Q: The target is an excisionase family DNA binding protein from Nesterenkonia.

Target sequence: MNDPRLIDDLLEGFPDLATPQEVGDLLRVGIVTINKWMRSGHIPSIRAGLRVNRIPKKELREFLLNADEMKDPDAEARDEKEGSGSDE

Starting binder sequence: SSEELLRIRLNFLRMELRDVFLPLMRKYAKRPGDKETRAEAIDFANHLKNQLEFVKSMAEKYGESEETKKAIKETEKLIKEAEEFLKKNQ

This is the structural model for those sequences.
């Protein structure tokens, strides 16, 4: 779990309800990725209008606290890339 | 600390790799003639390389743990291997 003080410092002054773009800018993460995380439910979002989504700061904080995955995305990628060969 | 912020940003980069780039590469591998998927993969690889350069600049400025150093190298290697795969399959 990431350091709560560092996460709270990162979120200081951040909107209580943020757009996906605002979250992407904060994290230096592409908008494609933020949208995918919203669709998959990794970042809970709420509908704030017609086809407009917002990310509550409290949900973003929980996501950031739990975003400490340092193990092995690389190894899985390499194994599938080389192991599958044809369909990779 | 600044090293902890570095680690958090590296985590986001590796999560983008896991959640967007690797699935995109798997999609490409299943349909190598899909020029749109190939272009998307190349564009995303460039995004990851830019973010990795930012992470490396932070590491130079603020220092890094051995774990962070290893993770940066592994991430860079995977991106390079993916780019080689994209070139091979046109």
């Amino acid at each position: 779990m990431n350091d709560p003080r560092l996460i709270d410092d990162l979120l200081e002054g951040f909107p209580d309800l943020a757009t996906p773009q605002e979250v992407g800018d904060l994290l230096r993460v592409g908008i494609v990725t933020i949208n995918k995380w919203m669709r998959s439910g990794h970042i809970p979002s709420i509908r704030a209008g017609l086809r407009v989504n917002r990310i509550p700061k409290k949900e973003l904080r929980e996501f950031l606290l739990n975003a400490d995955e340092m193990k092995d995305p690389d190894a899985e990628a390499r194994d599938e890339k080389e192991g599958s060969g044809s369909d990779e | 600390s600044s090293e902890e912020l570095l680690r958090i940003r590296l985590n986001f980069l590796r999560m983008e790799l896991r959640d967007v780039f690797l699935p995109l590469m798997r999609k490409y591998a299943k349909r190598p003639g899909d020029k749109e998927t190939r272009a998307e993969a190349i564009d995303f690889a460039n995004h990851l390389k830019n973010q990795l350069e930012f992470v490396k600049s932070m590491a130079e400025k603020y220092g890094e743990s051995e774990e962070t150093k290893k993770a940066i190298k592994e991430t860079e290697k995977l991106i390079k291997e993916a780019e080689e795969f994209l070139k091979k399959n046109q």

All structures and outcomes here are computed predictions, with no experimental check. Is H47Y/E67Y in the binder likely to be harmful to binding?

A: Yes, it is predicted to be harmful. In the starting design, which serves as the template, His47 on helix 2 only grazes the target's Gly30, and Glu67 on helix 3 grazes its Met70. Tyr47 rests against Gly30 and hydrogen bonds to its backbone, while Tyr67 finds no lasting partner. The binder shifts, bringing its Glu4 to the target's Asp3 and Leu6 and its Gln51 to the backbone of target Arg28. These added contacts don't explain the decline. The template stays as it is.

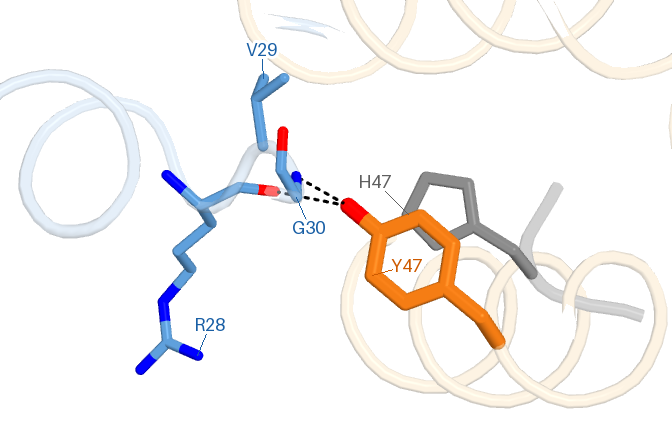
H47Y beside target Arg28, Val29 and Gly30, with the old side chain gray, the new one orange and the target's residues blue. Throughout, dashed lines are the polar contacts of just the one model drawn; the text goes by what most predictions agree on, which may be fewer bonds.

Q: True or false: L10K/E16S makes the design a weaker binder.

A: True, it is predicted to be far weaker, and the mutant cannot be placed reliably on the target. Both positions lie on helix 1. Leu10 only brushes target Met70, but Glu16 lies against target Val29 and Thr33 and hydrogen bonds to Thr33 and the Gly30 backbone. Serine is probably too short to do the same, though L10K may share the blame. Neither mutation is kept.

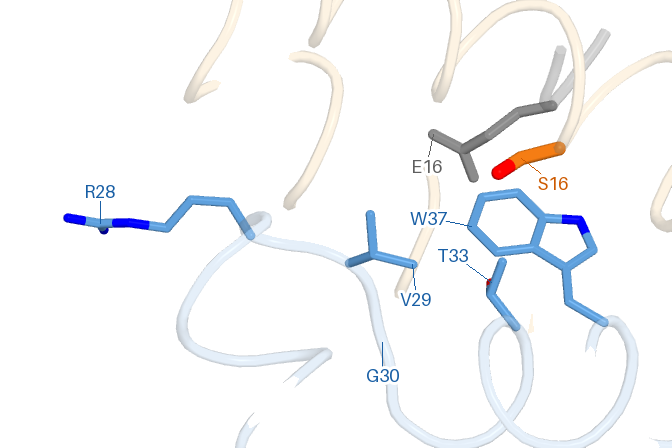
E16S with target Arg28, Val29, Gly30, Thr33 and Trp37.

Q: Should I expect K30S to boost binding?

A: No, expect no real change in predicted binding. Position 30, on helix 1, has no stable contact with the target as lysine or serine. The binder moves, and its Arg9 loses a hydrogen bond to the target's Leu27 backbone and its packing against Arg28, at no apparent cost. The template keeps Lys30.

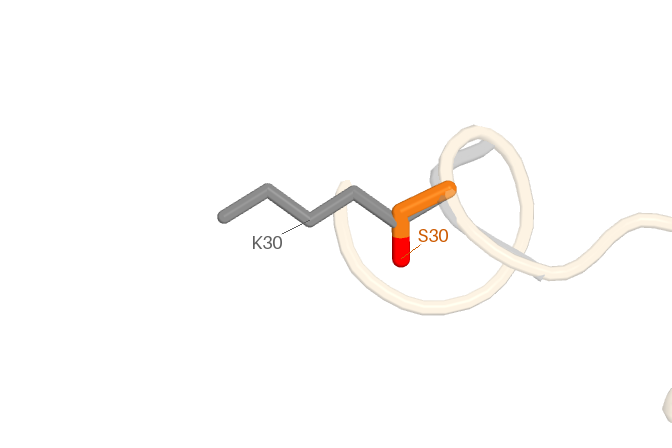
K30S, with the old binder overlaid on the new pose and no target residue near enough to draw.

Q: How would you label K30R/K77Y for binding: gain, loss or neutral?

A: Neutral, as modelled. Position 30 and position 77, on helix 3, stay out of the interface before and after, so the new side chains have nothing on the target to grip. The pose shifts, and binder Arg9 again gives up its bond to the target's Leu27 backbone. The pair is left behind.

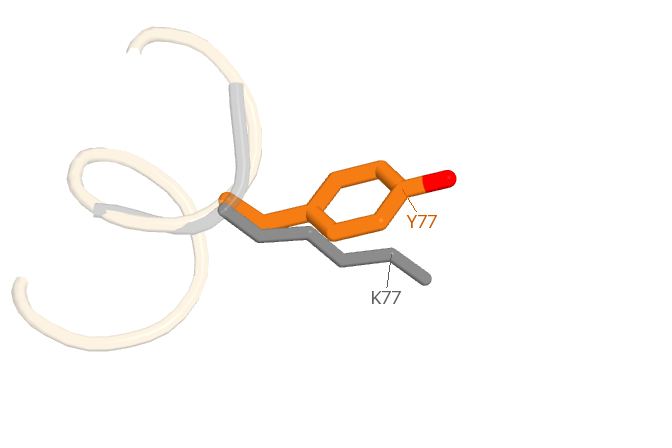
K77Y, with the old binder superimposed on the new pose and no target residue within drawing range.

Q: Would K27R be a gain or a loss for binding?

A: Neither one, by the prediction. This swap on helix 1 preserves the positive charge, and neither side chain holds on to the target, although the binder settles differently. The template is unchanged.

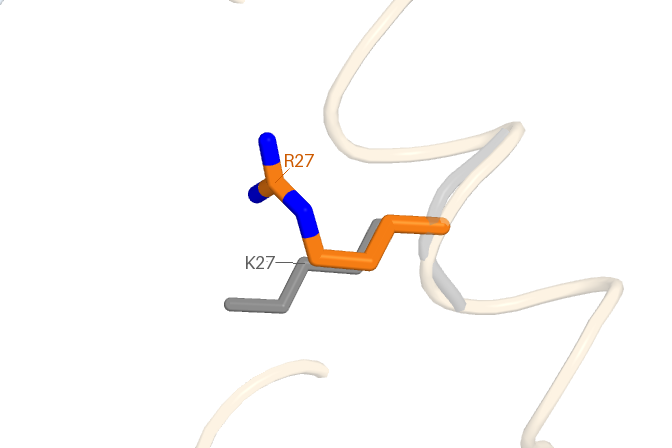
K27R, with the old binder laid over the new pose and no target residue close enough to show.

Q: Is A29M likely to harm binding?

A: No, it is predicted to be neutral. Methionine offers more nonpolar surface than alanine, but at this helix 1 position neither makes a lasting contact with the target. Ala29 stays.

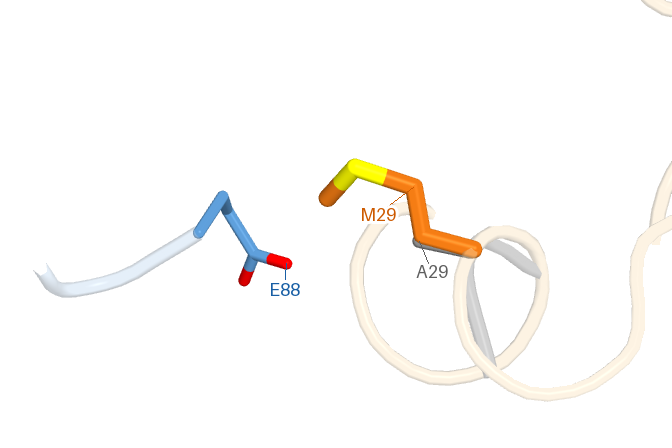
A29M and target Glu88, with the old binder overlaid on the new pose.

Q: True or false: T37I/V55M weakens binding.

A: False, the mutant is predicted to bind more strongly, and it becomes the template. Neither of these helix 2 positions engages the target before or after. The new contacts appear on helix 1: binder Glu4 meets target Leu6, binder Arg9 hydrogen bonds to the target's Leu26 backbone, and binder Phe12 reaches target Ala67. The larger nonpolar side chains may adjust how the binder's helices fit together, and so how helix 1 is presented. The benefit can't be assigned to either mutation alone.

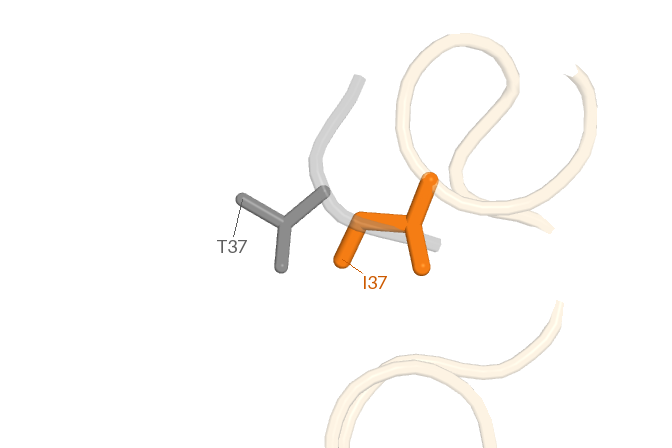
T37I, with no target residue near enough to draw.

Q: Should I expect F12E/L78M to boost binding?

A: No, expect a steep decline, with no dependable binding pose predicted. Binder Phe12, on helix 1, sits among the target's Leu27, Val29, Leu64 and Ala67. Glutamate would bring a charge into that hydrophobic patch, giving up its surrounding water for little in return. That is the likelier cause, since Leu78 on helix 3 is outside the interface, but the two mutations aren't separated. Both are dropped.

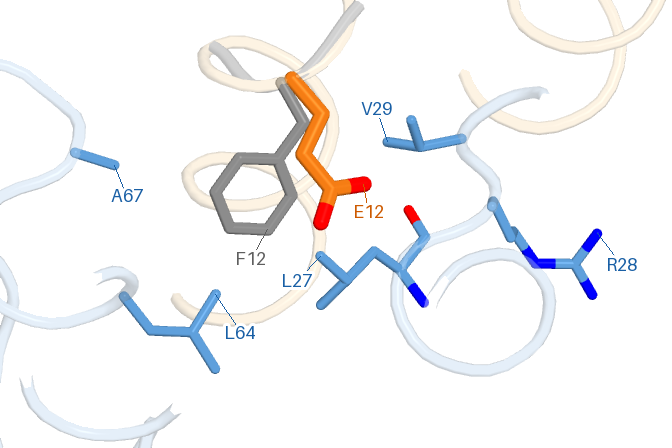
F12E overlaid on the template's pose, with target Leu27, Arg28, Val29, Leu64 and Ala67.

Q: Label H47Y on its own as a gain, a loss or neutral for binding.

A: A predicted loss. In the current template, His47 lies against target Val29 and Gly30 and hydrogen bonds to the Gly30 backbone. Tyrosine keeps that bond but loses the packing, and binder Gln51 trades its packing on target Arg28 for a bond to that residue's backbone. The bigger ring may fit this loop less well, which would also agree with the result for H47Y/E67Y. His47 stays.

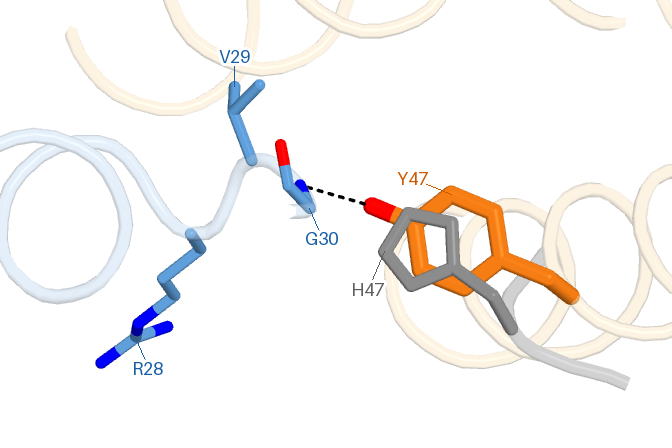
H47Y next to target Arg28, Val29 and Gly30.

Q: Would R9W be a gain or a loss for binding?

A: A loss, as computed. Arg9, on helix 1, lies along target Arg28 and donates a hydrogen bond to the target's Leu26 backbone. Tryptophan leans on target Leu27 and Arg28, but the bond disappears and the binder moves. Arginine's long reach and polar tip seem to be worth more here than aromatic bulk, even beside another arginine. The template keeps Arg9.

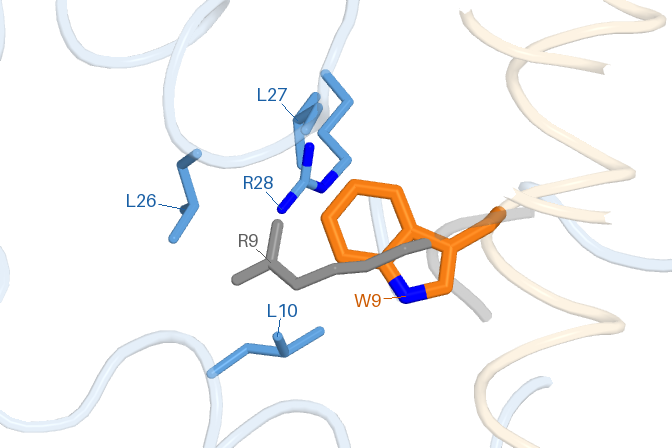
R9W with target Leu10, Leu26, Leu27 and Arg28.

Q: Is E16V/H47T likely to be harmful to binding?

A: Yes, it is predicted to be very harmful, leaving no trustworthy pose. Binder Glu16 and His47 both rest on target Val29 and hydrogen bond to the Gly30 backbone, and Glu16 also bonds to target Thr33. Valine's side chain cannot hydrogen bond, and threonine is shorter than histidine, so the pair probably releases this loop and the start of the following helix. Neither is adopted.

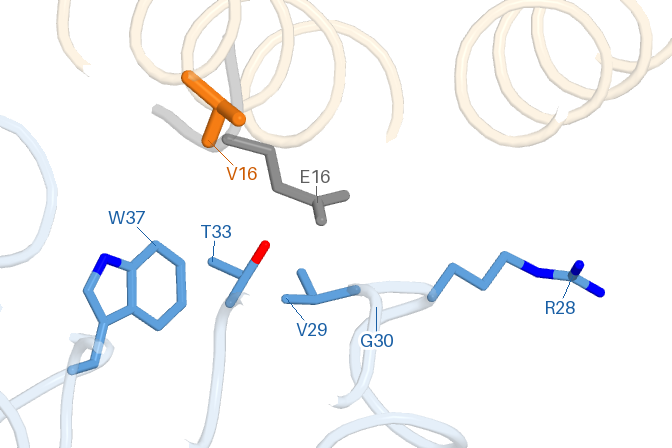
E16V overlaid on the template's pose, with target Arg28, Val29, Gly30, Thr33 and Trp37.

Q: True or false: I8L makes the design a weaker binder.

A: False, it is modelled as a stronger one. Ile8, on helix 1, touches the target's Asn2 and Leu6, whereas Leu8 lies against its Leu6 and Ile7. The pose shifts, and binder His47 comes away from target Val29. Leucine branches farther from the backbone and generally suits a helix better than isoleucine, so it may sit more comfortably against the target's N-terminal helix. I8L joins the template.

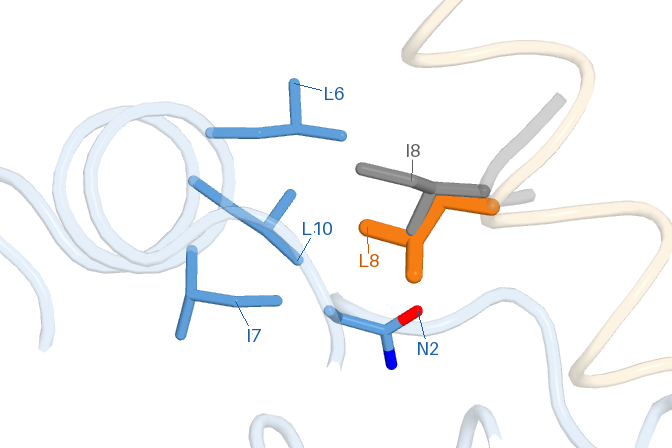
I8L with target Asn2, Leu6, Ile7 and Leu10.

Q: Should I expect F12L to boost binding?

A: Yes, a boost is predicted. In this template, Phe12 contacts target Leu27, Val29 and Leu64. Leu12 keeps Leu27 and Leu64 and meets Phe63 in place of Val29. A smaller side chain that is still hydrophobic may let helix 1 seat better in the patch. The gain comes even though the binder shifts, taking its Leu8 off target Ile7 and bringing its Arg9 near the like charge of target Arg28. F12L is carried forward.

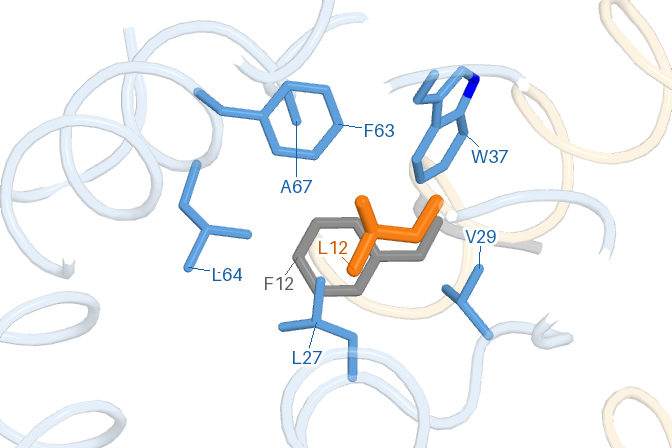
F12L among target Leu27, Val29, Trp37, Phe63, Leu64 and Ala67.

Q: Which label fits R7F for binding: gain, loss or neutral?

A: Neutral, in the prediction. Arg7, on helix 1, rests against target Met70, while phenylalanine only skims the target's Asp68 and Lys71. Arginine's contact with this loop appears to be dispensable, and the ring finds no snug alternative. Arg7 remains.

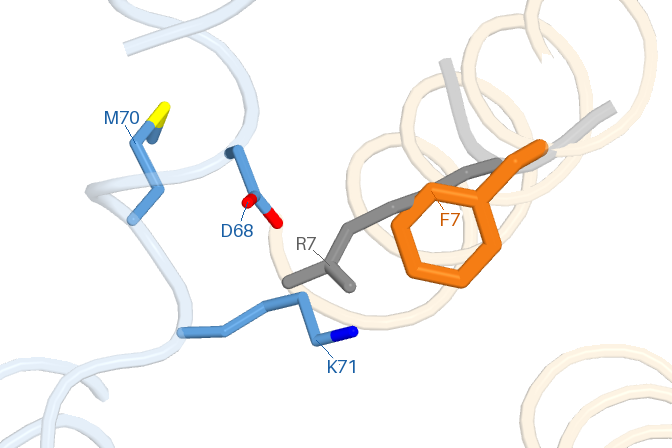
R7F with target Asp68, Met70 and Lys71.

Q: Would E16D be a gain or a loss for binding?

A: A large predicted loss. Aspartate still touches target Thr33 and hydrogen bonds to it, but it loses glutamate's packing on target Val29 and its bond to the Gly30 backbone. Binder Leu8 regains target Ile7, which doesn't compensate. The charge is the same and the side chain just one methylene shorter, so reach appears to be what matters. That also fits the mutants carrying serine or valine here. Glu16 stays.

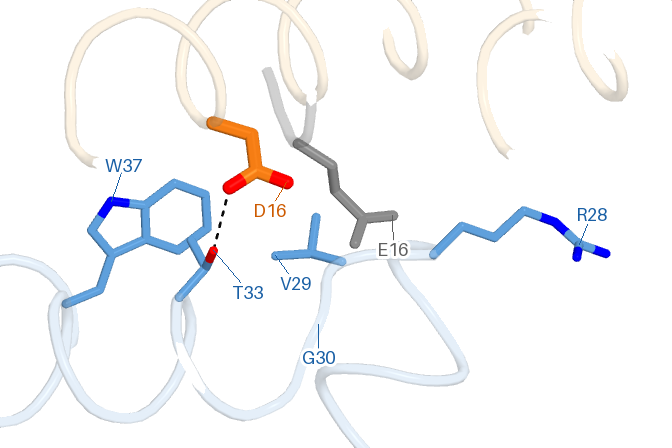
E16D beside target Arg28, Val29, Gly30, Thr33 and Trp37.

Q: Is R14Q likely to harm binding?

A: No, it is expected to be neutral. Arg14, on helix 1, hydrogen bonds to the target's Lys71 backbone, while glutamine makes only glancing contact with target Met70. The bond seems to add little, perhaps because water can readily replace it on this loop. The template is unchanged.

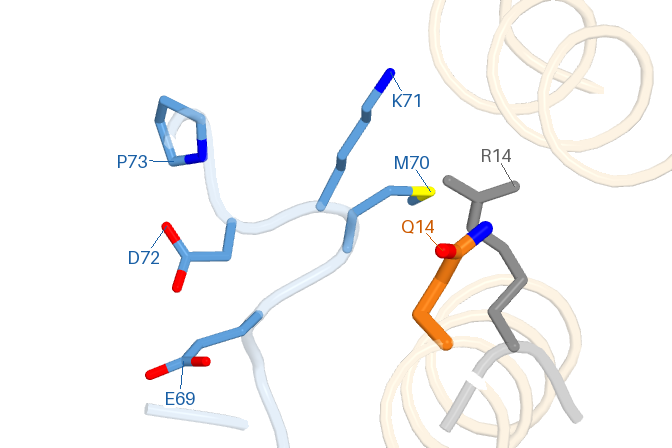
R14Q with target Glu69, Met70, Lys71, Asp72 and Pro73.

Q: True or false: R14Y/L17M weakens binding.

A: False; predicted binding barely shifts. Tyr14 exchanges arginine's bond to target Lys71 for packing against Met70. A turn along helix 1, Met17 loses the contact that leucine has with target Pro73. The binder moves, so that its Leu12 meets target Val29 and its His47 rests on target Gly30. These changes may cancel out, or each may matter little. The pair isn't kept.

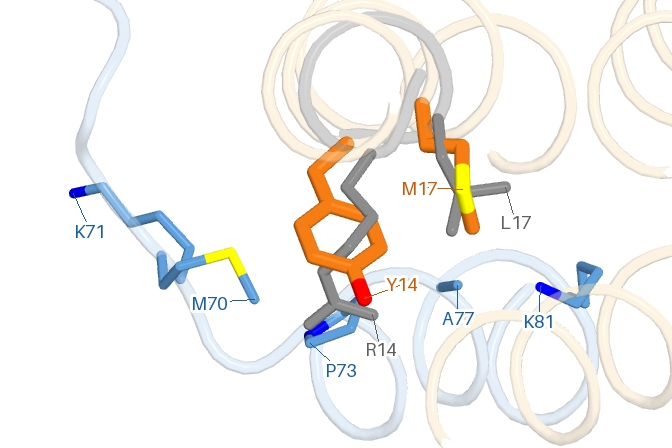
R14Y/L17M with target Met70, Lys71, Pro73, Ala77 and Lys81, the old binder overlaid on the new pose.

Q: Should I expect L12V/L17P to boost binding?

A: No, expect a sharp drop in predicted binding, with no reliable placement on the target. Valine may be too short to fill the space Leu12 occupies among target Leu27, Phe63 and Leu64. Proline replaces the leucine that touches target Pro73 and, lacking a backbone amide hydrogen, could distort helix 1 right beside binder Glu16. Either or both could be responsible, and neither is kept.

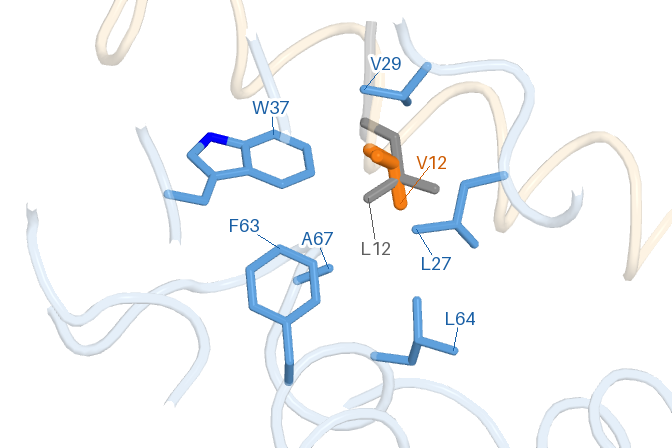
L12V among target Leu27, Val29, Trp37, Phe63, Leu64 and Ala67.

Q: Which design comes out best overall?

A: The one carrying I8L/F12L/T37I/V55M. It is predicted to bind far better than the starting design, and its interface is modelled with confidence.

Final sequence: SSEELLRLRLNLLRMELRDVFLPLMRKYAKRPGDKEIRAEAIDFANHLKNQLEFMKSMAEKYGESEETKKAIKETEKLIKEAEEFLKKNQ

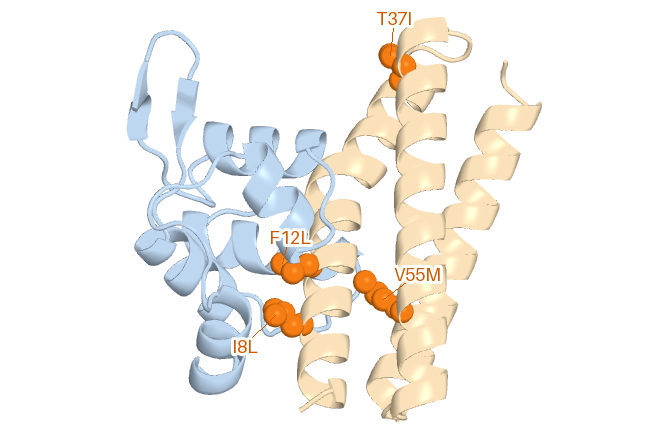
The whole final complex, with the target pale blue, the binder pale orange and the side chains that differ from the start as orange spheres.

Q: What does this target want from a binder?

A: The predictions favor a helix that pairs well-fitted hydrophobic side chains with long polar ones able to reach the target's backbone. On binder helix 1, that means leucine at position 8 against target Leu6, and leucine at position 12 against target Leu27, Phe63 and Leu64. Position 16 calls for glutamate, spanning the target's Gly30 backbone and Thr33. At position 9, arginine bonds to the backbone of target Leu26 and Leu27 and is preferred to tryptophan.

On helix 2, histidine suits position 47 better than tyrosine, beside target Val29 and Gly30, while Ile37 and Met55, taken together, help from outside the interface. Binder Met15 lies against target Trp37, Phe63 and Ala67, and binder Asp19 hydrogen bonds to target Lys36 and Trp37, but no mutant tests their importance.

Substitutions at binder positions 7 and 14, near the target's Met70 loop, make little predicted difference, as do those at 27, 29, 30 and 77, away from the interface. The clearest thing to avoid is a shorter side chain at position 16. The predictions also argue against a charge or a very small side chain at 12 and a proline within helix 1, though those warnings rest on paired mutations.